The target, a DUF4296 domain-containing protein from Prolixibacteraceae: MKRTTHYFLLILLAVASFSCKEKKGFPKPDNLIKEKQMVDMLYDMHLNEAYANQYRFDKEIAKLESKDLYYSVLEKHGVADSVFAQSVVYYSSLPKVYERIYQQVVDRLNMLQEEANEKKEVNIQPEK

The starting design, a 94-residue minibinder: SPAEIVALIIAIVELGLELYRLGPPPDPPPDLPPGYSRVSRTRVGDRYVYAVTQDDDDPGEDRVVFFTVPDDEPDISAGVEAKEADPEAALGLQ

Predicted complex (target, then binder):
Amino acid sequence: MKRTTHYFLLILLAVASFSCKEKKGFPKPDNLIKEKQMVDMLYDMHLNEAYANQYRFDKEIAKLESKDLYYSVLEKHGVADSVFAQSVVYYSSLPKVYERIYQQVVDRLNMLQEEANEKKEVNIQPEK
Amino acid sequence: SPAEIVALIIAIVELGLELYRLGPPPDPPPDLPPGYSRVSRTRVGDRYVYAVTQDDDDPGEDRVVFFTVPDDEPDISAGVEAKEADPEAALGLQ
């Protein structure tokens, strides 16, 4: 026994400790989207949904499919489909992290809605 | 197919948000394995995408797991086992 008796238990403990790492949730992807960018991407996805709903009677907007809106966000952020999918799954598997991300998304959407309501009151001329 | 992957990702985003905002239903389905609670699902094509909460003794360490099952053979226990073995394969993300 080359591992000798006095270190044999220590090696077993090290192997056992290594094996005790539990696989809860989903693995962290190598190219995980940072939280700030995840907030920005999810915000953009919700904006696209709201825009499509607001203008649903416009013939050109009504032709947009959900996949078109999805891929436009990925292209804007330069994020591969697989990277976004793995990152979304990872963050969604962590309720406290996902809550923190979505609270920021909701806060930004609320701020935009407030700005739009103020603009309605002033009846501003079209700008770019 | 690209369209199916998009539908799957959108479903995962919505299910994760649903479990986060709504909390557990009053009567969870009786077919959940021990150690799991809360379930939500949505159909994507001919599959169900499931989101279930994997419980932890520490309430801050709960996790949500996602997997798919065929809509004609919905077996939640088999889906959970597949996810535990290979999480990405259980979703069909290749």
């Amino acid at each position: 026994m080359k591992r000798t008796t006095h270190y044999f238990l220590l090696i077993l403990l090290a192997v056992a400790s290594f094996s005790c790492k539990e696989k809860k949730g989903f693995p962290k992807p190598d190219n995980l989207i940072k939280e700030k960018q995840m907030v920005d991407m999810l915000y953009d996805m919700h904006l696209n949904e709201a825009y499509a709903n607001q203008y649903r009677f416009d013939k050109e907007i009504a032709k947009l499919e959900s996949k078109d809106l999805y891929y436009s966000v990925l292209e804007k952020h330069g994020v591969a489909d697989s990277v976004f999918a793995q990152s979304v799954v990872y963050y969604s598997s962590l309720p406290k992290v996902y809550e923190r991300i979505y609270q920021q998304v909701v806060d930004r959407l609320n701020m935009l809605q407030e700005e739009a309501n103020e603009k309605k009151e002033v009846n501003i001329q079209p700008e770019k | 197919s690209p369209a199916e992957i998009v539908a799957l990702i959108i479903a995962i985003v919505e299910l994760g948000l649903e479990l986060y905002r709504l909390g557990p239903p009053p009567d969870p389905p009786p077919d959940l394995p021990p150690g799991y609670s809360r379930v939500s699902r949505t159909r994507v094509g001919d599959r169900y995408v499931y989101a279930v909460t994997q419980d932890d003794d520490d309430p801050g360490e709960d996790r949500v797991v996602f997997f798919t099952v065929p809509d004609d053979e919905p077996d939640i226990s088999a889906g959970v086992e597949a996810k535990e073995a290979d999480p990405e394969a259980a979703l069909g993300l290749q």

The site was a mostly helical face of the target plus the loop around its Phe26. The binder's first helix ran from target Tyr70 and Tyr71 to Tyr98 and Tyr102, its third strand made a backbone hydrogen bond with target Ser93, and its last two helices covered Phe26. All structures here came from modelling, and all effects on binding were computed from them, not measured.

We began with Ile9Phe, in the first helix, where the isoleucine lay against target Phe84 and Ala85. Predicted affinity diminished versus the starting design. The variant could not be placed reliably, but a rigid ring was probably too bulky for that space.

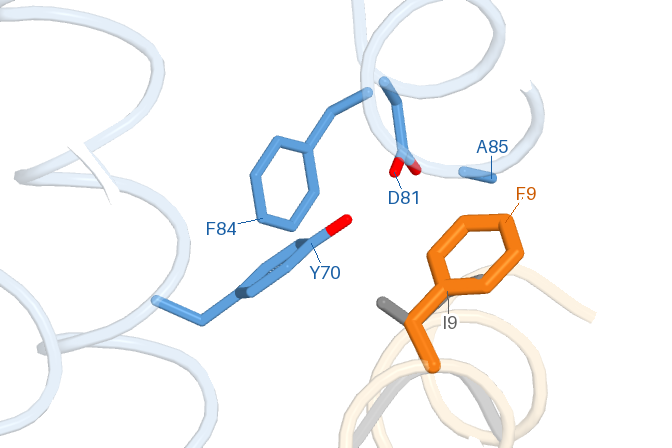
Ile9Phe near target Tyr70, Phe84 and Ala85, with the old side chain gray, the new one orange and target residues blue. Here and below, any dashes link polar atoms that lie close in one sampled model; the text counts only contacts that most of the models share.

Next came Leu91Arg, in the third helix, where the leucine touched target Phe26 and Val89. Modelled binding deteriorated relative to the start. No trustworthy arrangement emerged; presumably a charged group was a poor partner for two greasy side chains.

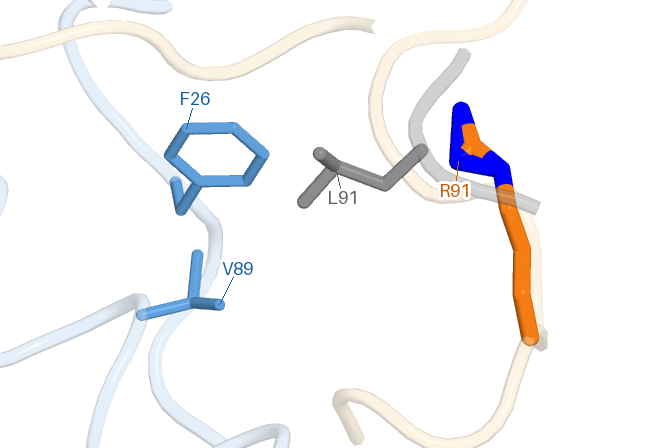
Leu91Arg beside target Phe26 and Val89.

Val13Arg changed a first-helix residue whose one contact was a backbone hydrogen bond to target Tyr98. In short, binding was likely far better, and this became the best design so far. The binder shifted, and the arginine kept that bond, lay against target Leu42 and Tyr102, and formed a salt bridge with target Glu49. Its length apparently let it cover nonpolar surface and reach a charge beyond the valine's range.

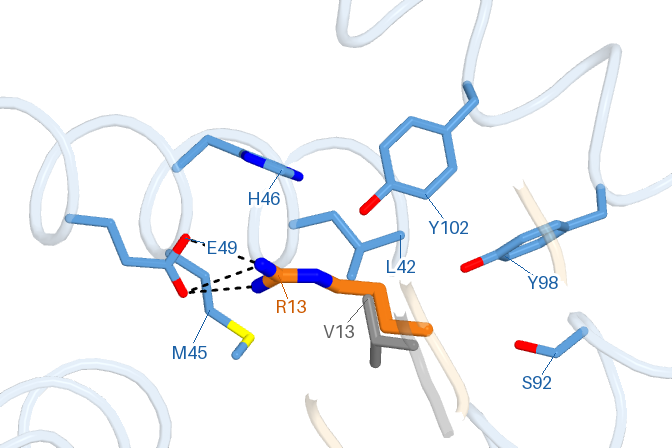
Val13Arg among target Leu42, Glu49, Tyr98 and Tyr102.

Arg13Leu + Gln54Leu replaced that arginine along with a second-strand glutamine resting on target Lys24. Against the best design so far, the pair likely lost heavily on binding. The new contacts were uncertain. Leucine cannot form the salt bridge, which is an obvious suspect, though the step did not separate the two mutations.

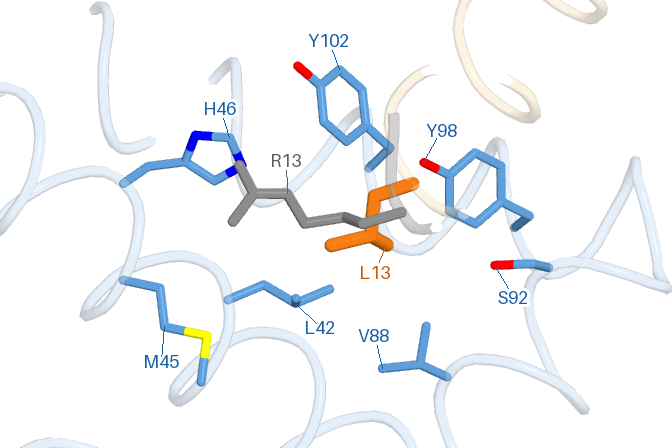
Arg13Leu with target Leu42, Met45, Tyr98 and Tyr102.

Leu17Asp came one helical turn beyond binder Arg13, where the leucine leaned on target Tyr98 and Tyr102. Following this mutation, the complex showed severely impaired binding in the prediction. There was no dependable geometry to inspect, but burying a short carboxylate against aromatic rings would probably cost both hydration and packing.

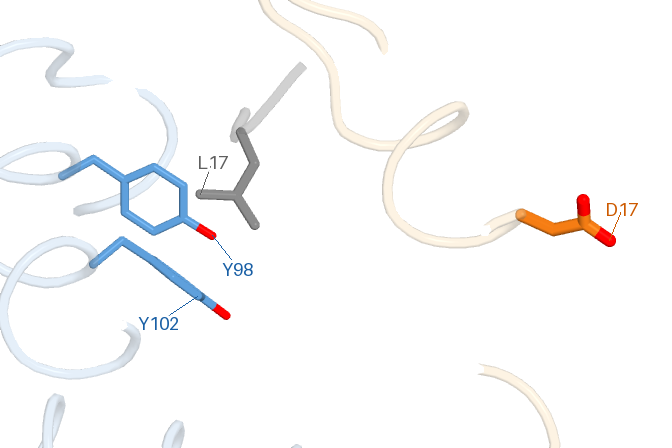
Leu17Asp next to target Tyr98 and Tyr102.

Tyr20Gln, another turn along, exchanged a ring that touched target Tyr98 and Glu99. The computed binding outcome, compared with the best design so far, was a large loss. The model left the binder's position unresolved. I suspect glutamine was too polar to replace the ring's hydrophobic surface.

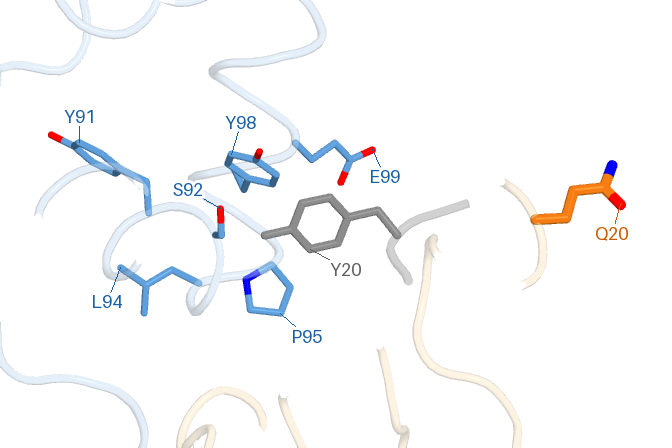
Tyr20Gln near target Pro95, Tyr98 and Glu99.

Gly16His added a side chain where the first helix only grazed target Ser92 and Tyr98. Predicted affinity fell below that of the Val13Arg design. The histidine hydrogen-bonded to the Ser92 backbone and met Tyr98, but the binder moved. Its Pro2 gained target Lys67, Tyr70 and Tyr71, while its Val6 lost Lys67 and Tyr71 and its Ile9 lost Tyr70. Making room for the ring seems to have unseated the helix.

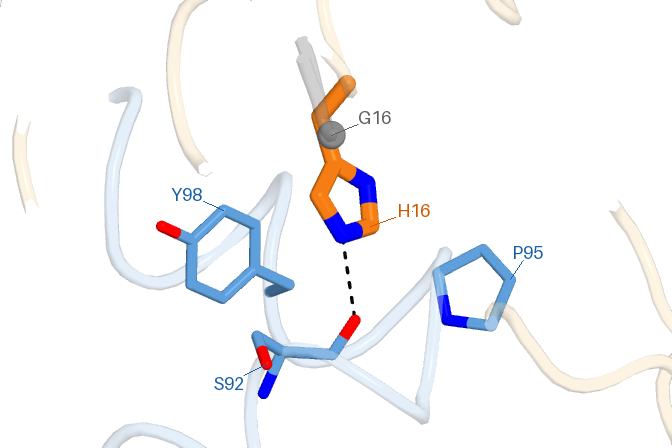
Gly16His with target Ser92, Pro95 and Tyr98.

Pro2Ala + Gln54Met altered a proline that brushed target Tyr71 and the glutamine on target Lys24. Modelled binding deteriorated sharply versus the best design so far. Without a reliable placement, the contacts offered no explanation. Both steps involving binder Gln54 fared badly, but neither changed it alone.

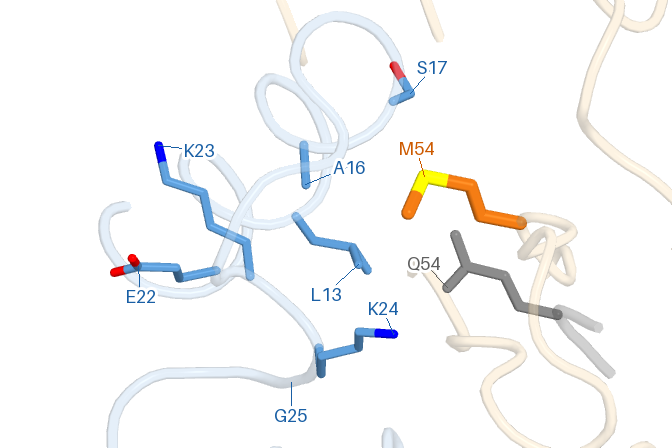
Gln54Met near target Glu22, Lys23, Lys24 and Gly25.

Gly16Leu returned to the glycine skimming target Ser92 and Tyr98. The short version was likely far worse binding than with glycine. The leucine packed against both residues, but again the binder shifted. Its Pro2 and Ile5 picked up contacts, while its Val6, Ile9 and Arg13 lost target Tyr71, Ala85 and Leu42, respectively. A polar ring and an aliphatic branch had now each displaced the helix, suggesting that bulk was the trouble.

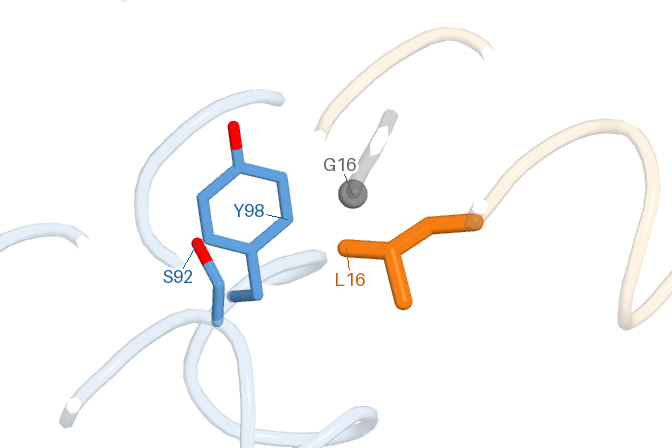
Gly16Leu beside target Ser92 and Tyr98.

Ile5Leu + Lys83Tyr changed residues in the first and second helices, neither then in consistent contact with the target. Against the Val13Arg design, the pair likely won on binding, and both were carried forward. The tyrosine lay on target Gly25 and hydrogen-bonded to the Phe26 backbone, while the leucine just reached target Tyr71 and Asp81. As the binder resettled, its Pro2 met Tyr71 and its Leu93 met Phe26. A closer fit around the target loop may have helped, but neither mutation can take sole credit.

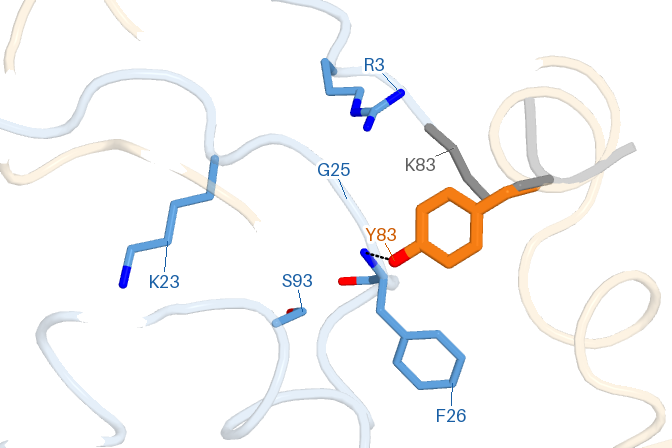
Lys83Tyr near target Lys23, Gly25, Phe26 and Ser93.

Tyr20Leu revisited the first-helix tyrosine, which by now rested only on target Glu99. With this mutation, the complex showed improved predicted binding, making it the best design so far. The leucine nestled against target Pro95, Tyr98 and Glu99. Binder Ile9 and Phe66 gained target Phe84 and Phe26, respectively, and binder Glu61 formed a salt bridge with target Lys96, although some loop contacts went, including binder Tyr83's bond to Phe26. Taken with the glutamine result, this suggested a hydrophobic spot best filled by a compact side chain.

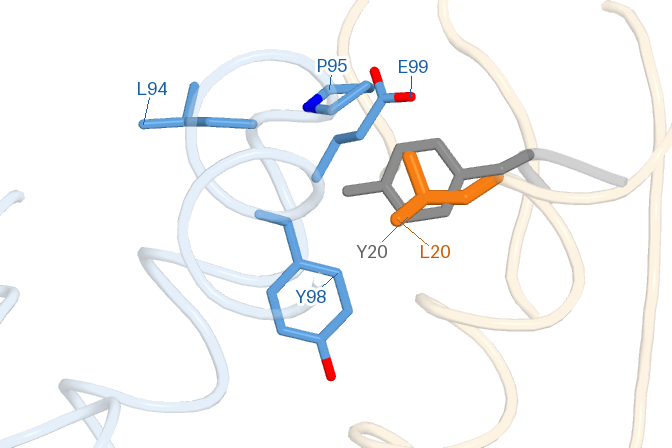
Tyr20Leu among target Leu94, Pro95, Tyr98 and Glu99.

Pro87Trp + Glu88Asn changed third-helix neighbors that sat on target Phe26 and Pro27, respectively. The expected binding outcome, relative to the best design so far, was a large loss. The modelling settled on no convincing complex. Tryptophan may have crowded the loop, or the short helix may have needed its proline, but the asparagine could also have contributed.

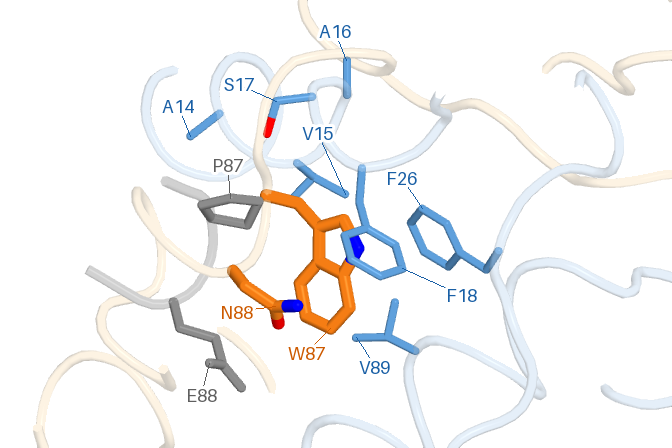
Pro87Trp + Glu88Asn with target Phe18, Phe26 and Val89.

Leu5Phe enlarged a residue in glancing contact with target Tyr71, Asp81 and Ala85. Predicted affinity stayed about level with the best design so far, so the leucine remained. The ring did settle onto Ala85, but at the edge of the interface that probably added little.

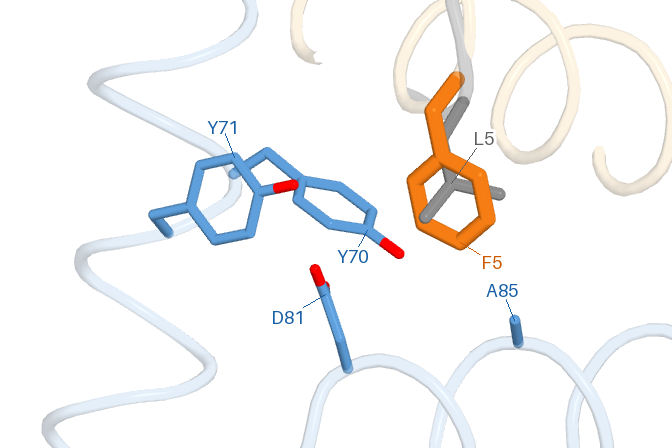
Leu5Phe near target Tyr70, Tyr71, Asp81 and Ala85.

Ala3Asp put a charge early in the first helix, where the alanine scarcely reached target Lys67. Computed binding held steady, and the mutation was not kept. The aspartate lay against Lys67 and formed a salt bridge with it, but also came close to target Glu65. Attraction and repulsion may have cancelled.

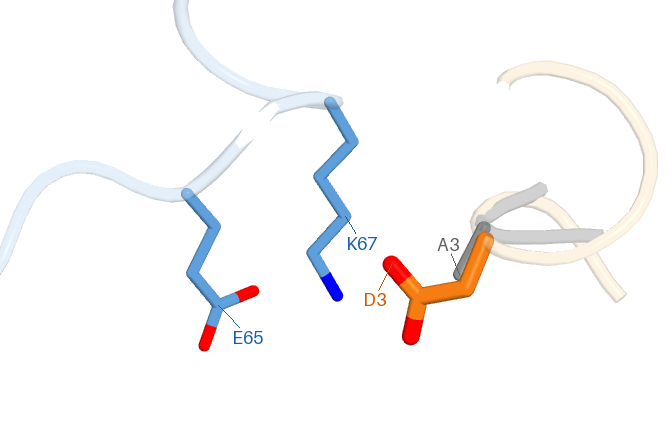
Ala3Asp beside target Glu65 and Lys67.

Val6Ala trimmed a side chain touching target Lys67, Tyr70 and Tyr71. In brief, there was likely no change in binding, and the valine stayed. The alanine still met Lys67 and Tyr70, while binder Pro2, Ala3 and Ile10 gained contacts with Tyr71, Lys67 and Tyr70, respectively. Binder Arg63 lost its hydrogen bond to the target Lys23 backbone. The helix neighbors apparently made up for the smaller side chain.

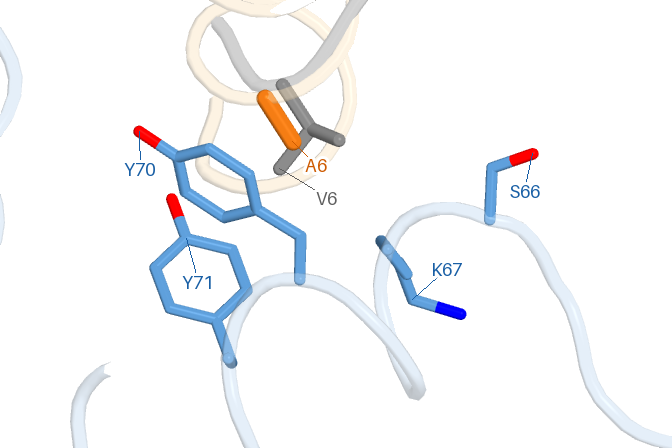
Val6Ala with target Ser66, Lys67, Tyr70 and Tyr71.

Ile10Ser + Glu88Asp changed an isoleucine lightly touching target Met45, Glu49, Ser66 and Tyr70, and the glutamate on target Pro27. Against the best design so far, the pair likely lost on binding. The serine made no lasting contact, the aspartate kept Pro27, and binder Pro87 came off target Phe26. Less hydrophobic cover under the first helix or a looser hold on the loop could each have been responsible.

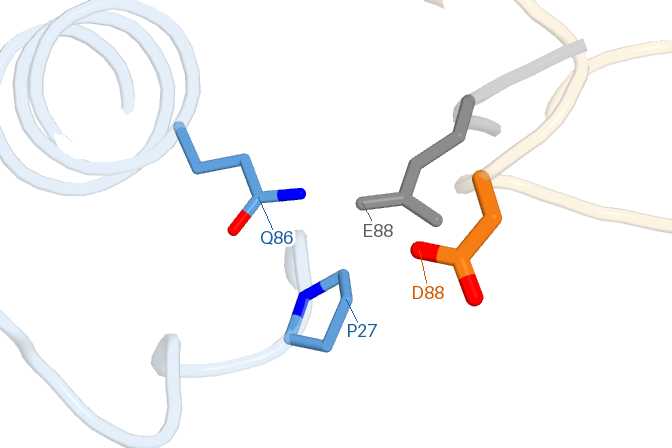
Glu88Asp near target Pro27 and Gln86.

The best design overall carried Ile5Leu + Val13Arg + Tyr20Leu + Lys83Tyr. It was predicted to bind far better than the start, with a confidently modelled interface.

Its sequence: SPAELVALIIAIRELGLELLRLGPPPDPPPDLPPGYSRVSRTRVGDRYVYAVTQDDDDPGEDRVVFFTVPDDEPDISAGVEAYEADPEAALGLQ

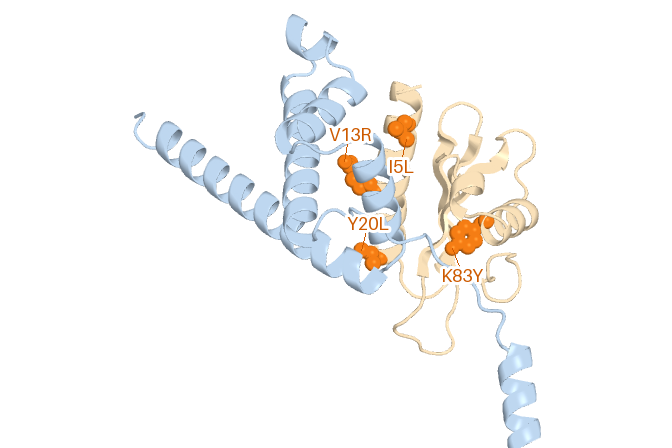
The whole final complex, with the target pale blue, the binder pale orange and side chains that differ from the start as orange spheres.

Against this target, the predictions favored a closely seated first helix with arginine at binder position 13, reaching target Glu49 while lying along Leu42 and Tyr102. Around it they favored medium-sized aliphatic side chains: isoleucine at 9 against target Phe84 and Ala85, and leucines at 17 and 20 around target Tyr98. Position 16 did best as glycine, while 3, 5 and 6 tolerated the single changes tried.

The favored design also held target Ser93 through the backbone of binder Val64, and surrounded target Phe26 with binder Phe66, Tyr83, Pro87 and Leu91, the tyrosine finally hydrogen-bonding to the target Lys24 backbone. The predictions argued against a ring at 9, bulk at 16, and charged or polar replacements at 17, 20 and 91. An added contact or salt bridge was not enough in itself, and seemed to help only when it suited its surroundings and left the rest of the helix well seated.